# A minibinder against an ArsR-type protein

The starting design is a helical minibinder of 71 residues that lays its first two helices against a bacterial HTH ArsR-type domain-containing protein.

Target: MVDIKEFNADRLETAANMLKAIAHPMRIAILKHLEGGKKLTVTEIHELLGIEQSTTSHHLGILKDKGVLCSKRDGKNTYYNLKYDILSQIVECLSKCTCD

Starting design: SDPENAALIVRYLRAIARAWRKGKIKTLIELYESFADLSEEMAKNLGDPKRREEIFRKIERRADELIAQLN

In silico complex, binder last:
Amino acid sequence: MVDIKEFNADRLETAANMLKAIAHPMRIAILKHLEGGKKLTVTEIHELLGIEQSTTSHHLGILKDKGVLCSKRDGKNTYYNLKYDILSQIVECLSKCTCD
Amino acid sequence: SDPENAALIVRYLRAIARAWRKGKIKTLIELYESFADLSEEMAKNLGDPKRREEIFRKIERRADELIAQLN
């Protein structure tokens, strides 16, 4: 009998929370701007989106908290980037053996 | 892992990639929502093969609907 036919419950919950975080029009727009390994600040992103900086910061916080984005401080600025490419995010969340 | 689960995941990933390339944002959001529902329901029912099968068929049908929106 195959002893591992099911995903880990914790990883499935993490994947669900990440997918919910992505499933938002503004957050999709953020991810599109970060495609291709781009690193952008809150200021750059809110200007690209045409929305308030506080709203942008809120969405970036959600995406970072759910493991979709990384951030790095460089001087006075904080830069955001995708942790993995969009499709790899789901695979990494669901894989039992994948830990970066 | 279960070959049927892997095949369904691959179908969702292909659909997401296509929706992304085509700029079909509404369908893309629905695909992510449906995949989130799949992950959440499976987490709740890992020990119940009958419910897993029901969830699998429901999500499979939803995937077919969303993929059709991309054609």

On binder helix 1, L13, I16 and W20 meet a surface that includes target I86, L87 and I90. Helix 2 runs from target I28 past L19 to L12. All structures and binding changes here are computed predictions, not measurements.

Each step mutates the parent sequence, meaning the best design so far. Target residues are always marked as such; all others belong to the binder.

## The face of helix 2

I29T replaces an isoleucine resting against target A23, P25 and I28. Is there any binding benefit? None: it is predicted to be a large liability. No reliable bound arrangement emerges, perhaps because threonine is too small and polar for this hydrophobic patch.

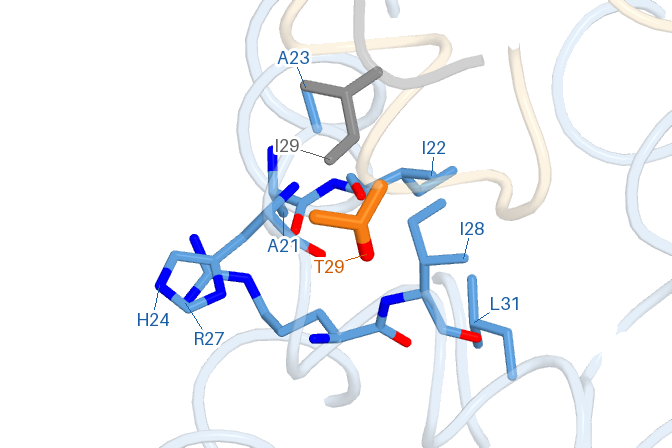
I29T overlaid on the parent's pose near target A23 and I28, with the old side chain gray, the new one orange and target residues blue. Throughout, dashed lines are the polar contacts of just the one model drawn; the discussion ignores those that don't recur across predictions.

F35R removes a ring that contacts target L19, I90 and L94. Is this a gain, a loss or neutral for binding? A large predicted loss. The binder cannot be placed with confidence, probably because burying a charge among these aliphatic side chains is costly.

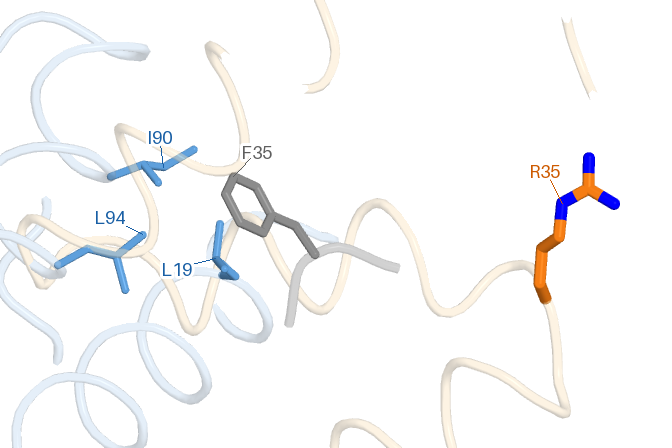
F35R overlaid on the parent's pose, with target L19, I90 and L94.

S39E changes a serine that just grazes target L12, A16 and L19. Should the variant keep, gain or lose binding? It is expected to lose heavily. Its placement becomes uncertain, suggesting that this spot cannot accommodate a long, charged side chain.

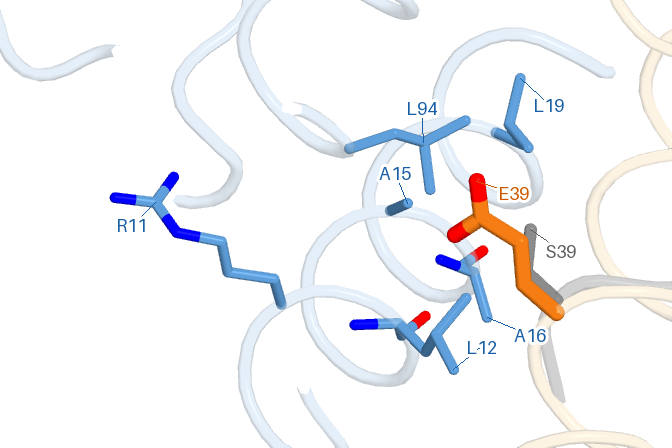
S39E overlaid on the parent's pose, with target L12, A16 and L19.

E33V replaces a glutamate that only brushes target A23. Is the variant a weaker or stronger partner? Much weaker, by prediction. No convincing complex forms, which so slight a contact does not explain.

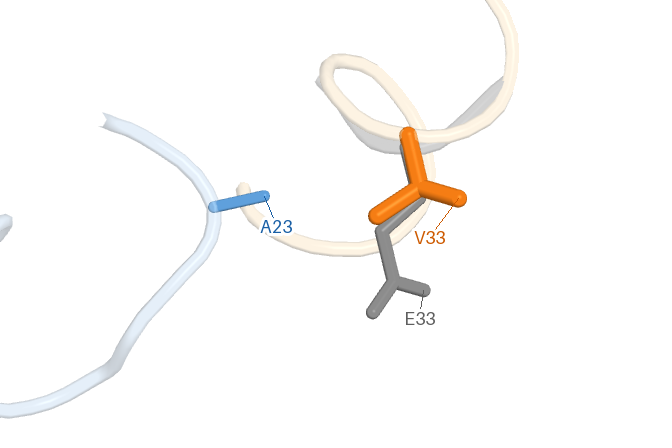
E33V overlaid on the parent's pose beside target A23.

## The amino terminus and the far end of helix 2

S1D alters the first residue, which lightly touches target K5. Does it improve on the parent sequence? No, predicted binding falls sharply. There is no dependable pose, and the original contact offers little explanation.

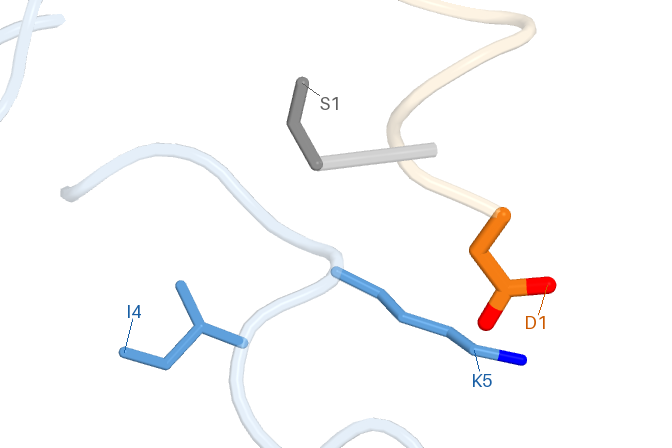
S1D overlaid on the parent's pose near target I4 and K5.

L38Y changes a helix 2 leucine with no stable target contact. Does binding benefit? Yes, the predicted benefit is large, and L38Y is carried forward. Y38 makes no stable contact either, while W20 loses its hydrogen bonds to target K32 and E35 and its packing against the latter. The contacts do not explain the gain; the larger ring may alter how the binder's own helices fit together.

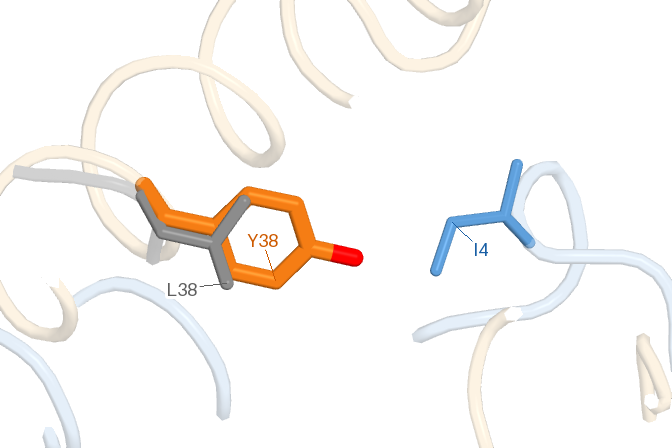
L38Y shown with target I4.

L46E, in the loop after helix 2, replaces a leucine lying against target N8, A9 and L12. Gain, loss or neutral? A large loss in computed binding. E46 touches target A9 and hydrogen-bonds to its backbone but leaves the other two residues. The new bond apparently cannot repay the lost nonpolar packing.

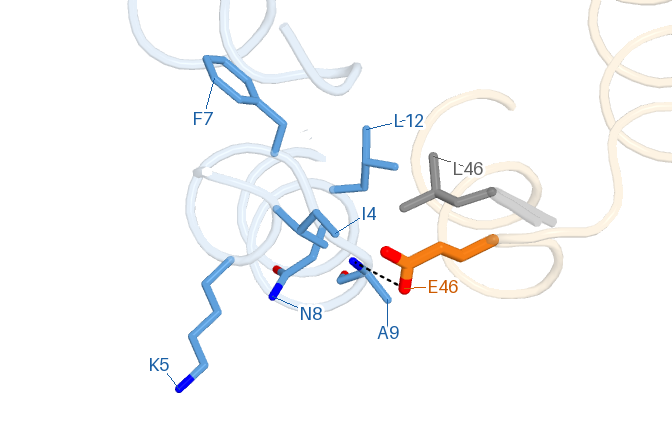
L46E beside target N8, A9 and L12.

S1L/D2Y changes two residues that have no lasting target contact in the parent sequence. Would you expect binding to hold, rise or fall? It is predicted to fall. L1 stays free, although Y2 reaches target I4 and K5. Added contact evidently need not help, and this step cannot apportion the loss between the mutations.

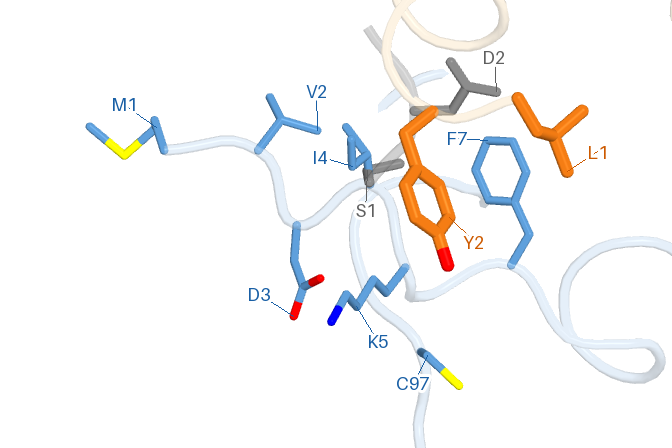
S1L/D2Y near target I4, K5 and F7.

D2N alone turns the same noncontacting aspartate into its amide. Weaker partner or stronger? Weaker, the model suggests. N2 also stays off the target. Both variants that remove D2 fare worse, so its negative charge may help stabilize the start of helix 1.

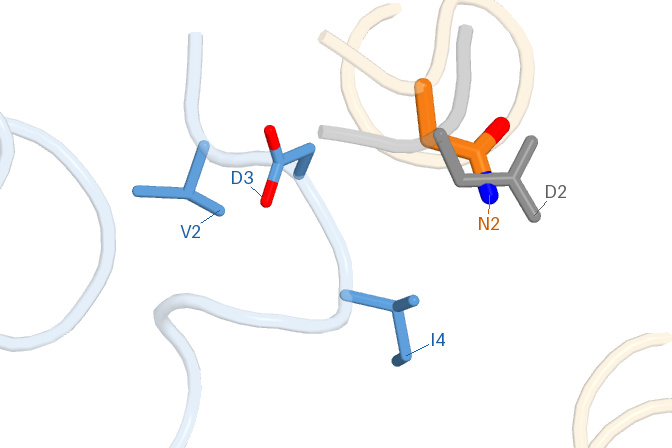
D2N near target V2, D3 and I4.

## Across helices 1 and 2

I29Y puts an aromatic ring where isoleucine meets target A23, P25 and I28. Is it an improvement? No, it is a large setback in predicted binding. Y29 touches the same three residues, so contacts alone give no reason. Together with I29T, the result suggests a need for isoleucine's particular size and nonpolar character.

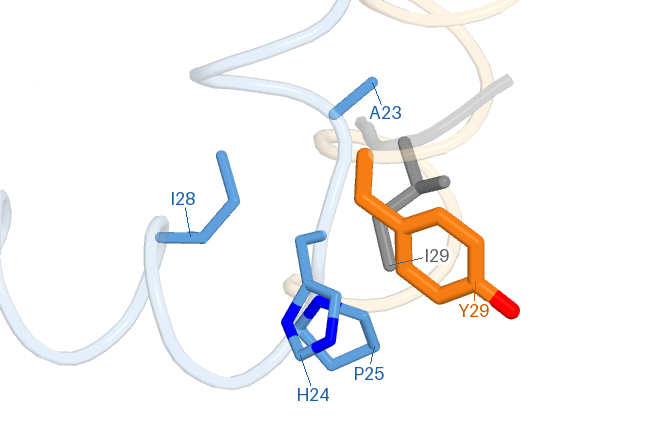
I29Y against target A23, P25 and I28.

W20A/R52K replaces a tryptophan lying against target I28, K32 and I86, along with a helix 3 arginine that has no stable target contact. Any benefit to binding? None: the pair is a severe predicted liability. The binder has no trustworthy pose. Losing the broad indole surface is a plausible cause, though neither mutation is tested alone.

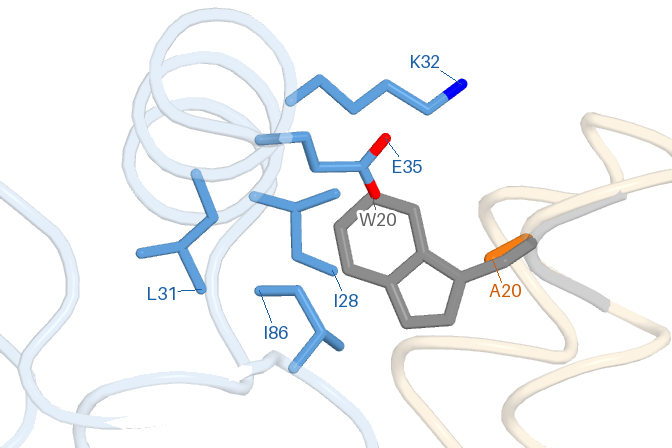
W20A overlaid on the parent's pose, with target I28, K32, E35 and I86.

S39P changes the serine that now sits against target L12 and A16. Would you label it gain, loss or neutral? A large loss in modelled binding. No reliable complex appears. Proline lacks the backbone NH needed for helical hydrogen bonding and probably distorts helix 2.

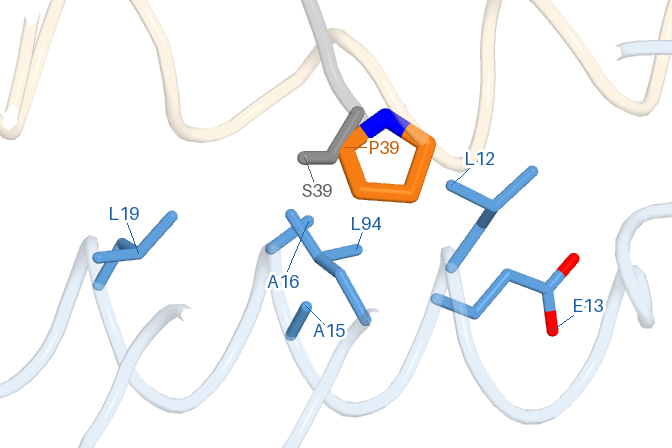
S39P overlaid on the parent's pose near target L12 and A16.

R14N/Y32L changes a helix 1 arginine with no lasting target contact and a helix 2 tyrosine touching target L19, I22 and A23. Is binding likely to be kept, gained or lost? A gain is predicted, and both mutations join the parent sequence. N14 stays off the interface, L32 retains target I22 and A23, and W20 recovers its hydrogen bonds to target K32 and E35. The smaller leucine may let the helices settle differently, but neither mutation can be credited separately.

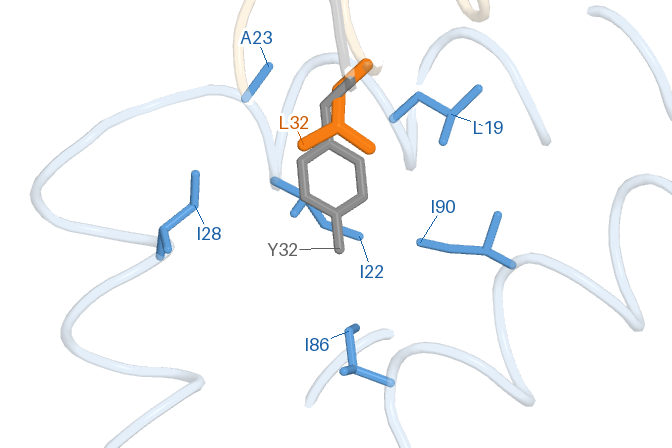
Y32L among target L19, I22 and A23.

## Around target A16 and K20, and the binder's loop

E40D shortens a glutamate that touches target A16 and forms a salt bridge with target K20. Does that make a weaker or stronger partner? Apparently neither: predicted binding is about the same, and the parent sequence stays. D40 gives up the packing but keeps the salt bridge, suggesting that charge matters more than length.

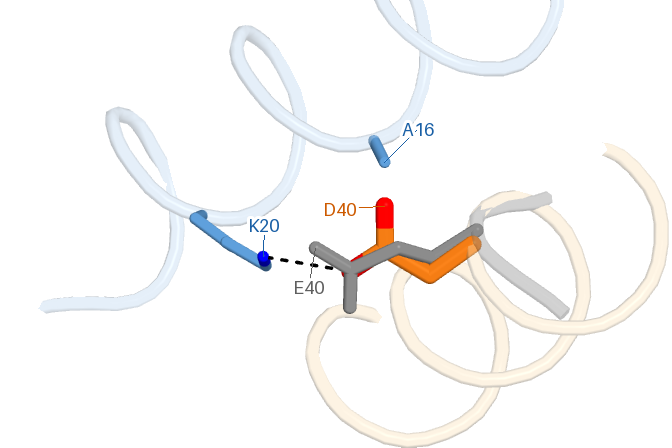
E40D with target A16 and K20.

A36S adds a hydroxyl to an alanine nestled against target A16, L19 and K20. Does it better the parent sequence? No, computed binding is on par, and A36 is retained. S36 touches target A16 and L19 and hydrogen-bonds to the backbone of the former, perhaps offsetting the lost contact with target K20.

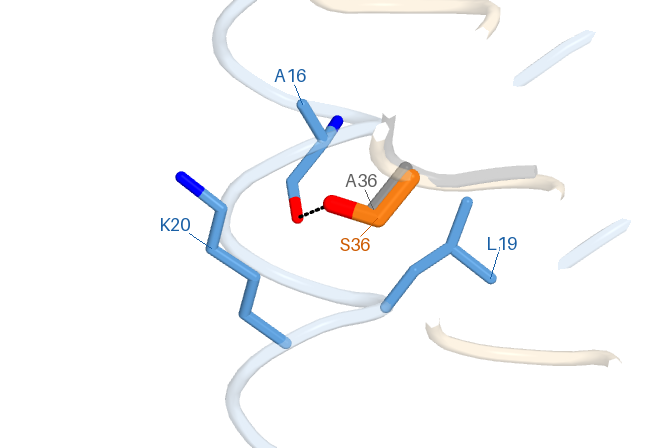
A36S with target A16, L19 and K20.

L46R puts a positive charge where leucine covers target N8, A9 and L12. Is there a binding benefit? None: it is a predicted liability. R46 merely skims target A9. Since either charge does harm here, the site seems to prefer a hydrophobic side chain.

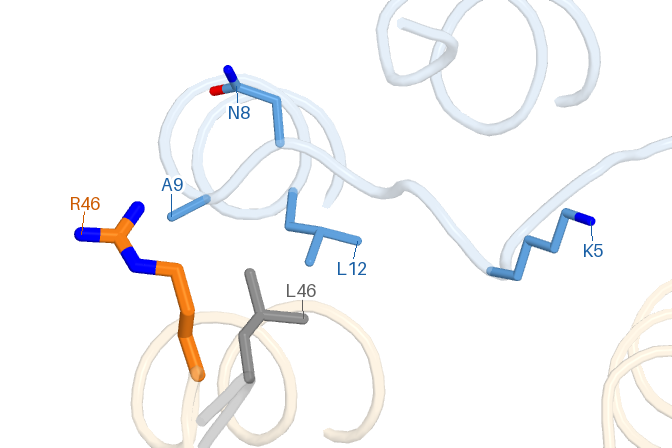
L46R near target N8, A9 and L12.

A36T/E40Q changes both the alanine against target A16, L19 and K20 and the glutamate paired with target K20. Gain, loss or neutral? A loss in predicted binding. T36 keeps target A16 and K20, while Q40 makes only glancing contacts and no salt bridge. The binder shifts: F35 leaves target L19, S39 leaves target L12, and L13 trades target I90 for L94. Threonine's branching, the missing charge or both could be responsible.

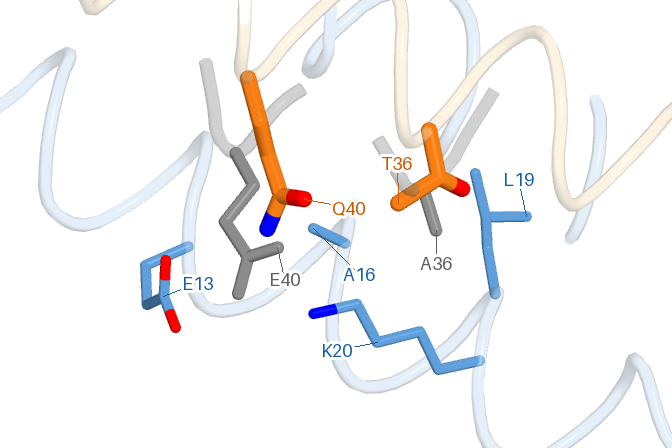
A36T/E40Q with target E13, A16, L19 and K20.

## Helix 3, behind the interface

I59Y replaces a helix 3 isoleucine that has no stable target contact. Is it an improvement over the parent sequence? Yes, predicted binding improves, and I59Y is kept. Y59 also stays clear of the target, and L13 loses a contact with target V91. These contacts leave the gain unexplained, though an effect on the binder's own fold is possible.

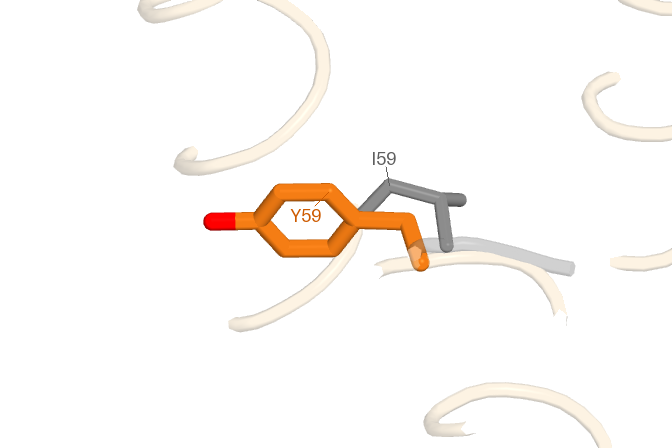
I59Y, with no target residue close enough to be drawn.

## The interface as a whole

The best design overall carries R14N/Y32L/L38Y/I59Y. It ranks far above the start in predicted binding, and its interface is modelled with confidence.

Final design: SDPENAALIVRYLNAIARAWRKGKIKTLIELLESFADYSEEMAKNLGDPKRREEIFRKYERRADELIAQLN

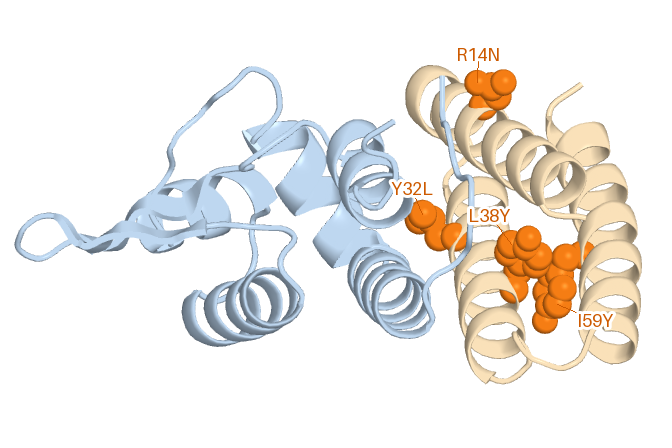
The final complex, with the target pale blue, the binder pale orange and side chains that differ from the start as orange spheres.

The predictions favor a mostly hydrophobic binding face: I29 against target A23, P25 and I28, F35 against target L19 and L94, and L46 against target F7, N8, A9 and L12. W20 probably anchors one end, combining broad packing with hydrogen bonds to target K32 and E35. In the middle, they favor small residues, alanine or serine at binder position 36 and serine at 39, and accept either acid at 40 opposite target K20. Leucine at binder position 32 does well in combination with N14, and tyrosines at 38 and 59 help without stable target contacts.

The same predictions argue against charge at binder positions 35, 39 or 46, threonine or tyrosine at 29, proline at 39 and the A36T/E40Q pair. They also favor keeping S1, D2 and E33, although these make little or no contact with the target.